Client: The target is aspartate 1-decarboxylase: MLMNMLRSLLKSKIHRATVTGGDVNYIGSITIDKKLMDLVDLWSGEEVLVVDNTNGERLVTYAIEGEENSGVIFMNGAAAHKIKKGDSITIIAFAQSETRIKSKVILVGKDNKFVNFLGE

The starting antibody Fv, numbered sequentially along each chain, is: VH: EVQLVQSGAEVKKPGESLKISCQAFGYDITENPVEWIRQMPGQGLEWIGLILAGKSYTNYNENFKGQATLSADKSSSTAYLQWSSLKASDTAMYFCARMRNPWDDSSGFAYWGQGTMVTVSS VL: DVVMTQTPLSLPVTPGEPASISCTSGQSLLDDEGNNYLHWYLQKPGQSPKLLIYKASNRFSGVPDRFSGSGSGTDFTLKISRVEAEDVGVYFCSQALESPITFGQGTKLEIK

The predicted pose of the binder on its target:
Amino acid sequence: MLMNMLRSLLKSKIHRATVTGGDVNYIGSITIDKKLMDLVDLWSGEEVLVVDNTNGERLVTYAIEGEENSGVIFMNGAAAHKIKKGDSITIIAFAQSETRIKSKVILVGKDNKFVNFLGE
Amino acid sequence: EVQLVQSGAEVKKPGESLKISCQAFGYDITENPVEWIRQMPGQGLEWIGLILAGKSYTNYNENFKGQATLSADKSSSTAYLQWSSLKASDTAMYFCARMRNPWDDSSGFAYWGQGTMVTVSS
Amino acid sequence: DVVMTQTPLSLPVTPGEPASISCTSGQSLLDDEGNNYLHWYLQKPGQSPKLLIYKASNRFSGVPDRFSGSGSGTDFTLKISRVEAEDVGVYFCSQALESPITFGQGTKLEIK
Repeated sequence: MLMNMLRSLLKSKIHRATVTGGDVNYIGSITIDKKLMDLVDLWSGEEVLVVDNTNGERLVTYAIEGEENSGVIFMNGAAAHKIKKGDSITIIAFAQSETRIKSKVILVGKDNKFVNFLGE
Repeated sequence: EVQLVQSGAEVKKPGESLKISCQAFGYDITENPVEWIRQMPGQGLEWIGLILAGKSYTNYNENFKGQATLSADKSSSTAYLQWSSLKASDTAMYFCARMRNPWDDSSGFAYWGQGTMVTVSS
Repeated sequence: DVVMTQTPLSLPVTPGEPASISCTSGQSLLDDEGNNYLHWYLQKPGQSPKLLIYKASNRFSGVPDRFSGSGSGTDFTLKISRVEAEDVGVYFCSQALESPITFGQGTKLEIK
């Protein structure tokens, strides 16, 4: 069988979101407003890289759905030690693919409301 | 090629409602927001709001919330702006627009409809 | 809302001369990845606005190289190195970092 190269390609990105809270006592994850997840084709349970634009921390966790249209971005578990309420973050997911894919990248503004799609 | 074609000019009386259309060609309105902008005579541009039909998402400028309603018909690739209870101060050119290619630097309005002039007078 | 302020509001220019338009934002439009969410448009008489410059300094497809944009953060400039008769119209700056998207008041460029 021919062996094809799989690449890890950008699939989903939520740019410049604001962390709305956190609790170190919860099971590790990031809770994300379901509407934002839908806008970037991000599923519950998907692995995400979270980059903190405020303090330079970065970590890997998985996404879980928050209340739709709430603007919630909530750090659960150990991630809440590094990423704090009010921090500006970027949430990134990748896909494995043999061919180029069309990523979904959004800019969010005040209250984590959708502003526009971005090109990457 | 991407093209936005708007419905024709309208003359209205105060208190009447408005529904103008924006038909999209050459792109999928379910994957790209249609945005609405107005320009009062001799004045600048005001963003009204956006609709992303494929995700049932709308976002409105607070100044027009309760007056403007955005909708879309996916089968005809057409977005609509409805305006309730028009006032003389709503006399303006109404544009639909789309940001640049959604996978290539999409933050500027690269595509504009030709505009729909709406005149509200008694 | 993010206030966008343009100067001048009226710009008479002799053909062949340079022109410059300033745009100031009420807040920084620069993100942490180095993008400035500032765009420039030209609205020629009787036409819809057309995109000239996106993200402060990038010329949109088909825009002549006599148009250039510069600036970062809160202060931005559009320059026309050599004004031609076809450049007549109203120039707008716009920010797209925050909702609602907002526009400057416009600069009317005309031939004197």

Consultant: All structures and binding effects here are computational predictions, with no experimental measurements behind them.

Client: The first step is heavy L52I, in CDR-H2. What happens?

Consultant: Predicted binding is improved. Leucine packs against target F117, while isoleucine touches both F114 and F117. Branching nearer the backbone probably suits this aromatic patch, although contacts elsewhere with target K35, D38 and K102 drop away. The substitution enters the working design.

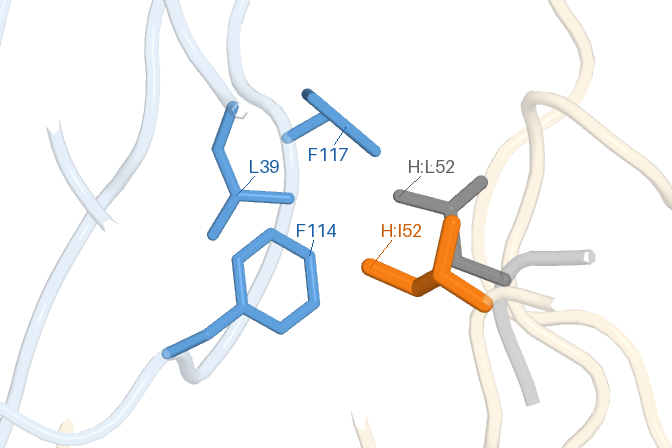
Heavy L52I near target L39, F114 and F117, with the old side chain gray, the new one orange and target residues blue. In every panel, a dashed line is a polar contact in that particular model; the text counts only contacts that most of the models share.

Client: What about heavy D105T, in CDR-H3?

Consultant: Predicted affinity decreases sharply. The aspartate only grazes target G119, yet with threonine the antibody has no reliable placement on the target. So faint a contact does not explain the loss. D105 stays.

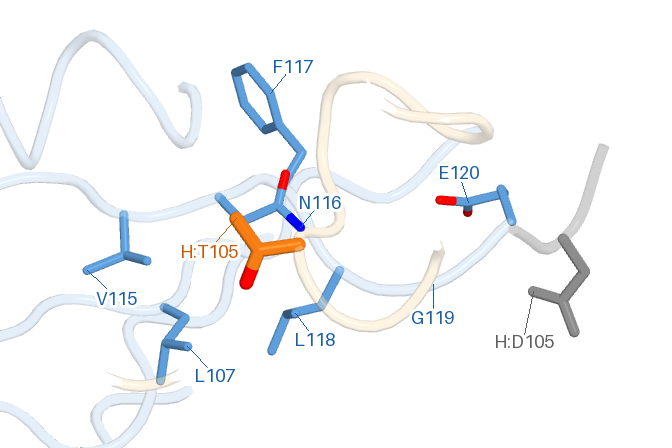
Heavy D105T, laid onto the earlier pose, near target L107 and V115 through E120.

Client: And heavy P33G, in CDR-H1?

Consultant: That is predicted to be harmful. Proline rests against target F114 and F117, whereas glycine makes no lasting contact. Losing the ring probably costs both nonpolar surface and loop rigidity, despite regained contacts with target K35 and K102. We keep proline.

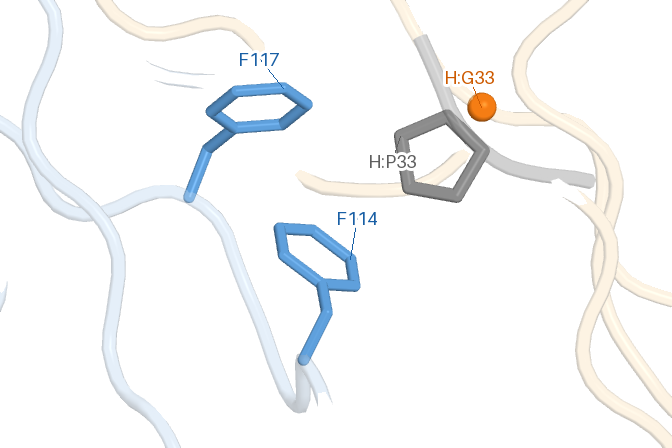
Heavy P33G beside target F114 and F117.

Client: How does heavy S56Q fare, in CDR-H2?

Consultant: Predicted binding is essentially unchanged. Both serine and glutamine merely brush target K35, so the longer side chain seems to add little, though neighboring heavy Y57 now packs against that lysine. Serine remains.

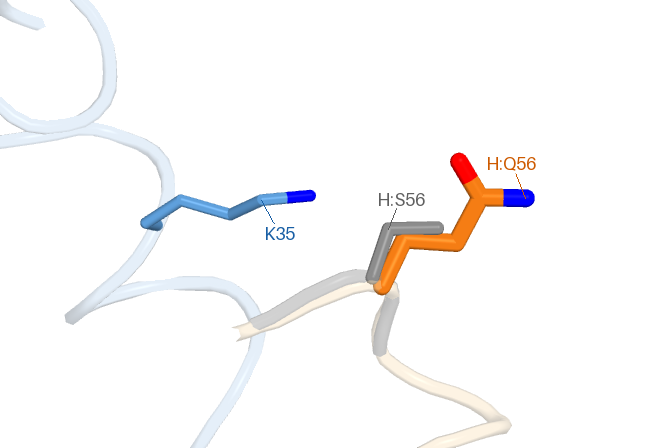
Heavy S56Q beside target K35.

Client: What does light E98D do, in CDR-L3?

Consultant: Predicted affinity increases. Glutamate lies against target G109 and hydrogen-bonds to the K110 backbone. Aspartate does the same and also packs against K110, suggesting that the shorter acid fits this strand more snugly. Heavy W103 also regains target K102. D98 is carried forward.

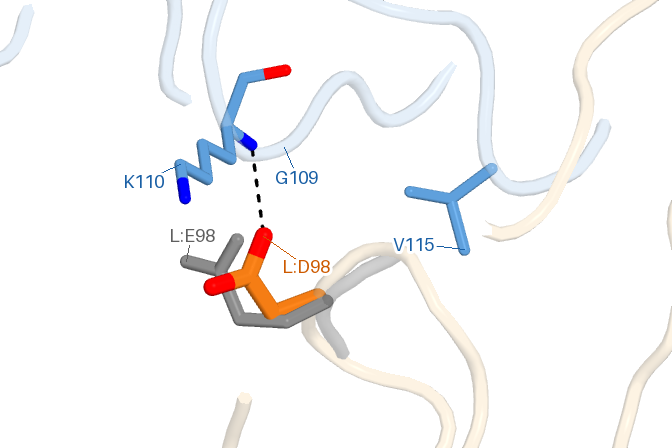
Light E98D near target G109, K110 and V115.

Client: What about heavy K55H + light Y37F, in CDR-H2 and CDR-L1?

Consultant: Predicted affinity is higher. Histidine keeps lysine's backbone hydrogen bond to target K35 and its packing with L39, and adds packing and a hydrogen bond with D38. Phenylalanine, lacking tyrosine's hydroxyl, extends the contact from target L107 to L118, plausibly suiting those nonpolar leucines. Both join the working design, though their contributions cannot be separated.

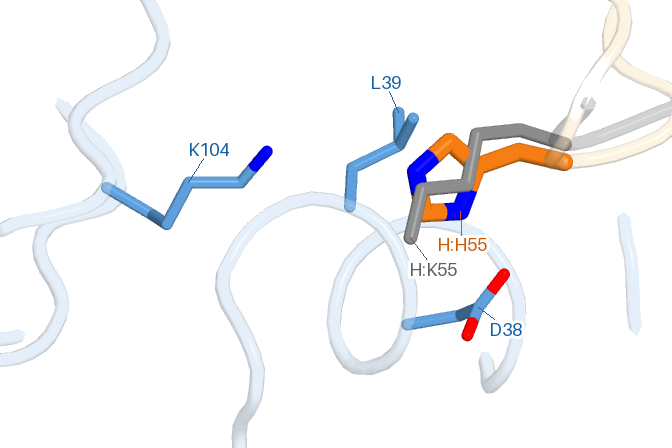
Heavy K55H near target D38, L39 and K104.

Client: And light L97F, in CDR-L3?

Consultant: It is predicted to be harmless, with no clear gain. Either side chain sits against target R16 and L107, so the ring finds no new partner, and light D31 loses its packing with R16. Leucine stays.

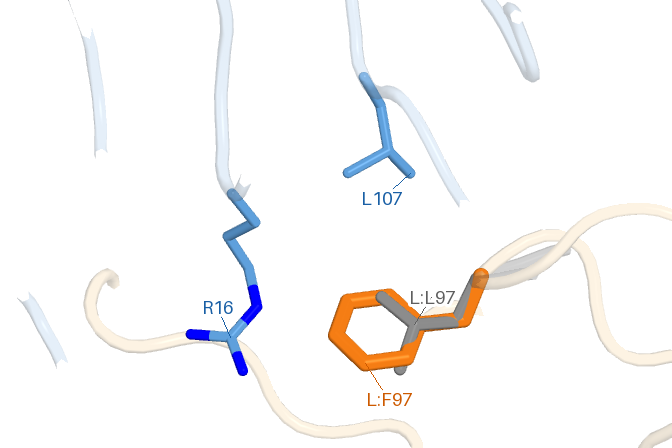
Light L97F beside target R16 and L107.

Client: How about heavy M99R + D105T, both in CDR-H3?

Consultant: Predicted binding is reduced. Methionine's packing against target N116 gives way to a hydrogen bond from arginine. Threonine, replacing an aspartate that skims target G119, packs against F117 and bonds to its backbone, while light A96 gains a bond to N116. These gains do not explain the result. Burying arginine's charge may be costly, but D105T alone was already predicted to be very harmful. Neither is kept.

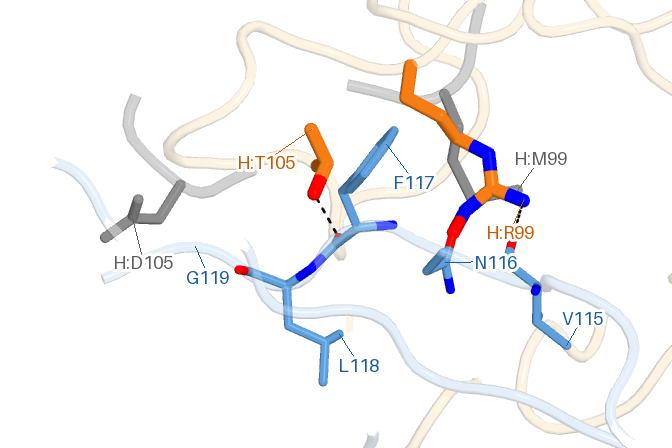
Heavy M99R + D105T near target V115 through G119, with the old binder laid onto the new pose.

Client: What happens with heavy Y57W, in CDR-H2?

Consultant: Predicted affinity is much lower. Tryptophan still packs against target K35, L39 and F114, but trades tyrosine's hydrogen bond to the F114 backbone for one to N69. Heavy H55 also loses its bond to target D38, and heavy N59 its packing with K113. The larger ring probably unsettles the loop, so we retain tyrosine.

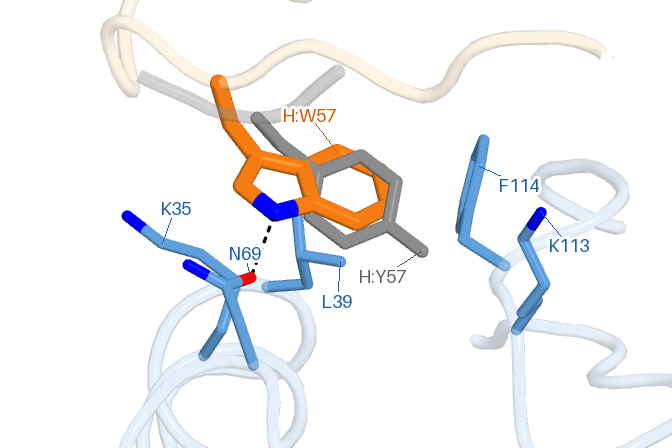
Heavy Y57W among target K35, L39, N69, K113 and F114.

Client: And heavy P33F, in CDR-H1?

Consultant: Predicted binding is greatly reduced. Phenylalanine adds target N116 to proline's partners, F114 and F117, but the antibody shifts. Heavy E31 loses its salt bridge to target K104, and heavy Y57 leaves L39. Together with the glycine result, this suggests a site fitted to proline's compact ring, which stays.

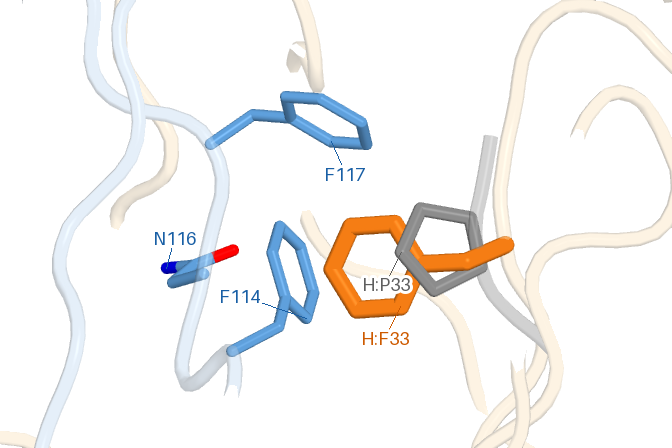
Heavy P33F near target F114, N116 and F117.

Client: What does light S99Q do, in CDR-L3?

Consultant: Predicted affinity decreases. Serine lightly touches target G109, K110 and V115; glutamine packs against V115 and hydrogen-bonds to the F114 backbone. However, heavy N59 loses its own bond to that backbone, heavy E62 its salt bridge to target K113, and heavy Y57 its contact with L39. Glutamine may be competing with the heavy chain for space. Serine is kept.

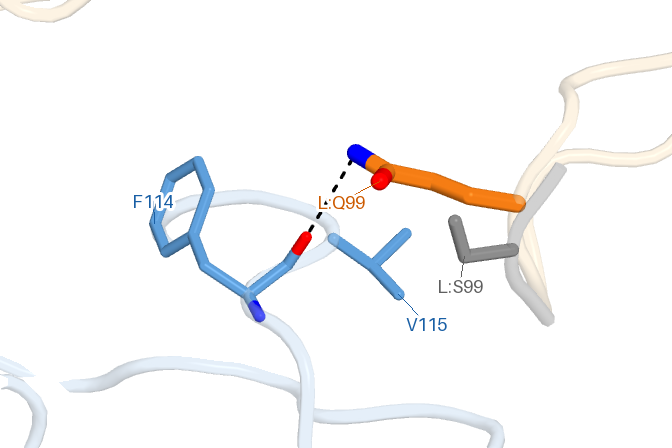
Light S99Q beside target F114 and V115.

Client: How does light D31E fare, in CDR-L1?

Consultant: Predicted binding is about the same. Both acids hydrogen-bond to target H15 and lie against R16, so this basic patch apparently accepts either length. The working design keeps aspartate.

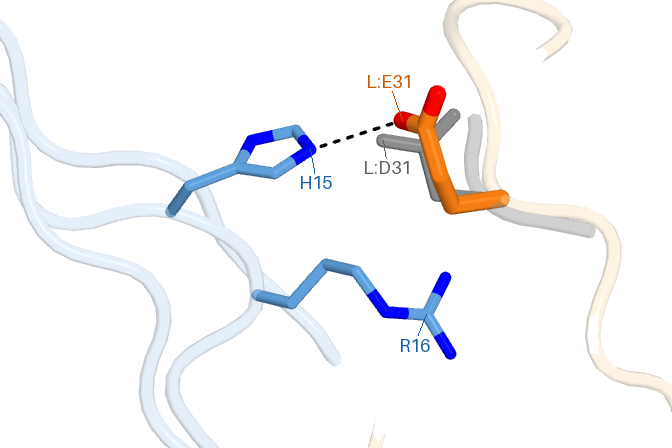
Light D31E beside target H15 and R16.

Client: What about heavy E31Q + P33R, in CDR-H1?

Consultant: The pair is predicted to be very harmful, and no dependable binding arrangement emerges. Glutamine removes the charge that pairs with target K104, while arginine replaces the proline against F114 and F117 with a long, charged side chain. Either could be responsible, and neither is adopted.

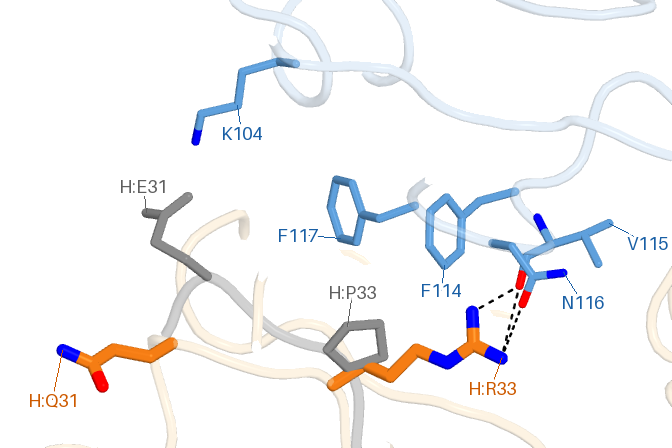
Heavy E31Q + P33R near target K104 and F114 through F117.

Client: And heavy R100L + light S99Q, in CDR-H3 and CDR-L3?

Consultant: Predicted affinity is lower. Arginine's faint contact with target N116 disappears with leucine. Glutamine again reaches V115 and the F114 backbone, while heavy I52, Y57 and N59 lose packing with target F117, L39 and K113, respectively. S99Q alone also lowers predicted affinity, so leucine's part is unclear. Both are dropped.

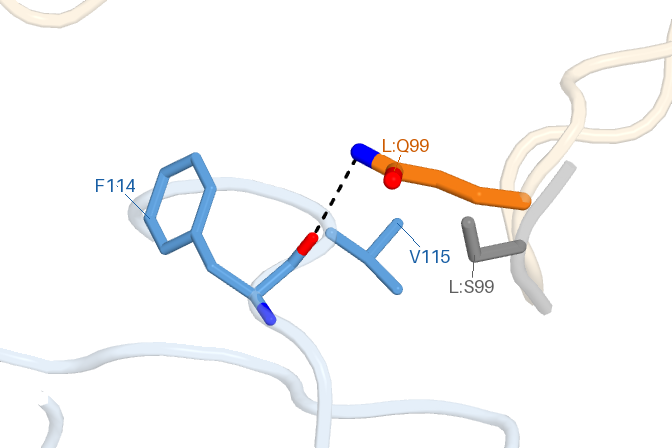
Light S99Q beside target F114 and V115.

Client: Which design is best overall?

Consultant: The one with heavy L52I + K55H and light Y37F + E98D. Its predicted affinity is much higher than at the start, and its interface is modelled with confidence.

The sequence is: VH: EVQLVQSGAEVKKPGESLKISCQAFGYDITENPVEWIRQMPGQGLEWIGLIIAGHSYTNYNENFKGQATLSADKSSSTAYLQWSSLKASDTAMYFCARMRNPWDDSSGFAYWGQGTMVTVSS VL: DVVMTQTPLSLPVTPGEPASISCTSGQSLLDDEGNNFLHWYLQKPGQSPKLLIYKASNRFSGVPDRFSGSGSGTDFTLKISRVEAEDVGVYFCSQALDSPITFGQGTKLEIK

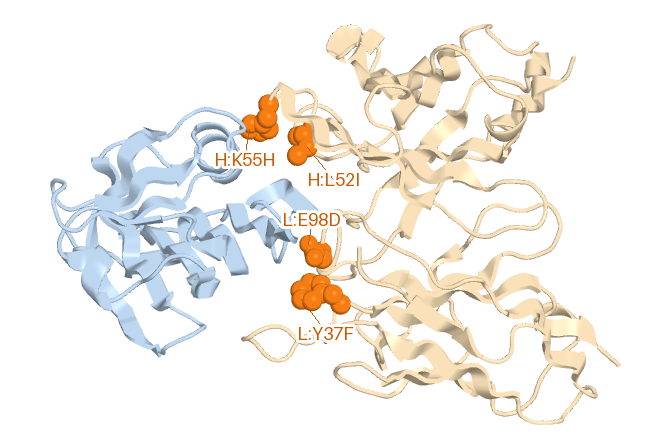
The final complex, with the target pale blue, the binder pale orange and side chains that differ from the start as orange spheres.

Client: What does this target want from a binder?

Consultant: The predictions favor compact nonpolar side chains around target F114 and F117, supplied by heavy P33, L50 and I52. Heavy Y57 and N59 hydrogen-bond to the F114 backbone, and heavy M99 packs against N116. Heavy H55 at target D38 and light F37 at L107 and L118 are favored as a pair, while light 97 accepts leucine or phenylalanine.

Acids meet the target's basic residues: light D31, D32 and E33 face H15, R16 and K13, and heavy E31 and E62 pair with K104 and K113. At light 98, the shorter aspartate is preferred for the K110 backbone.

The predictions argue against replacing heavy P33, enlarging heavy Y57 to tryptophan, lengthening light S99 to glutamine or changing heavy D105 to threonine. Around target F114, a new contact tends not to pay when established ones are lost.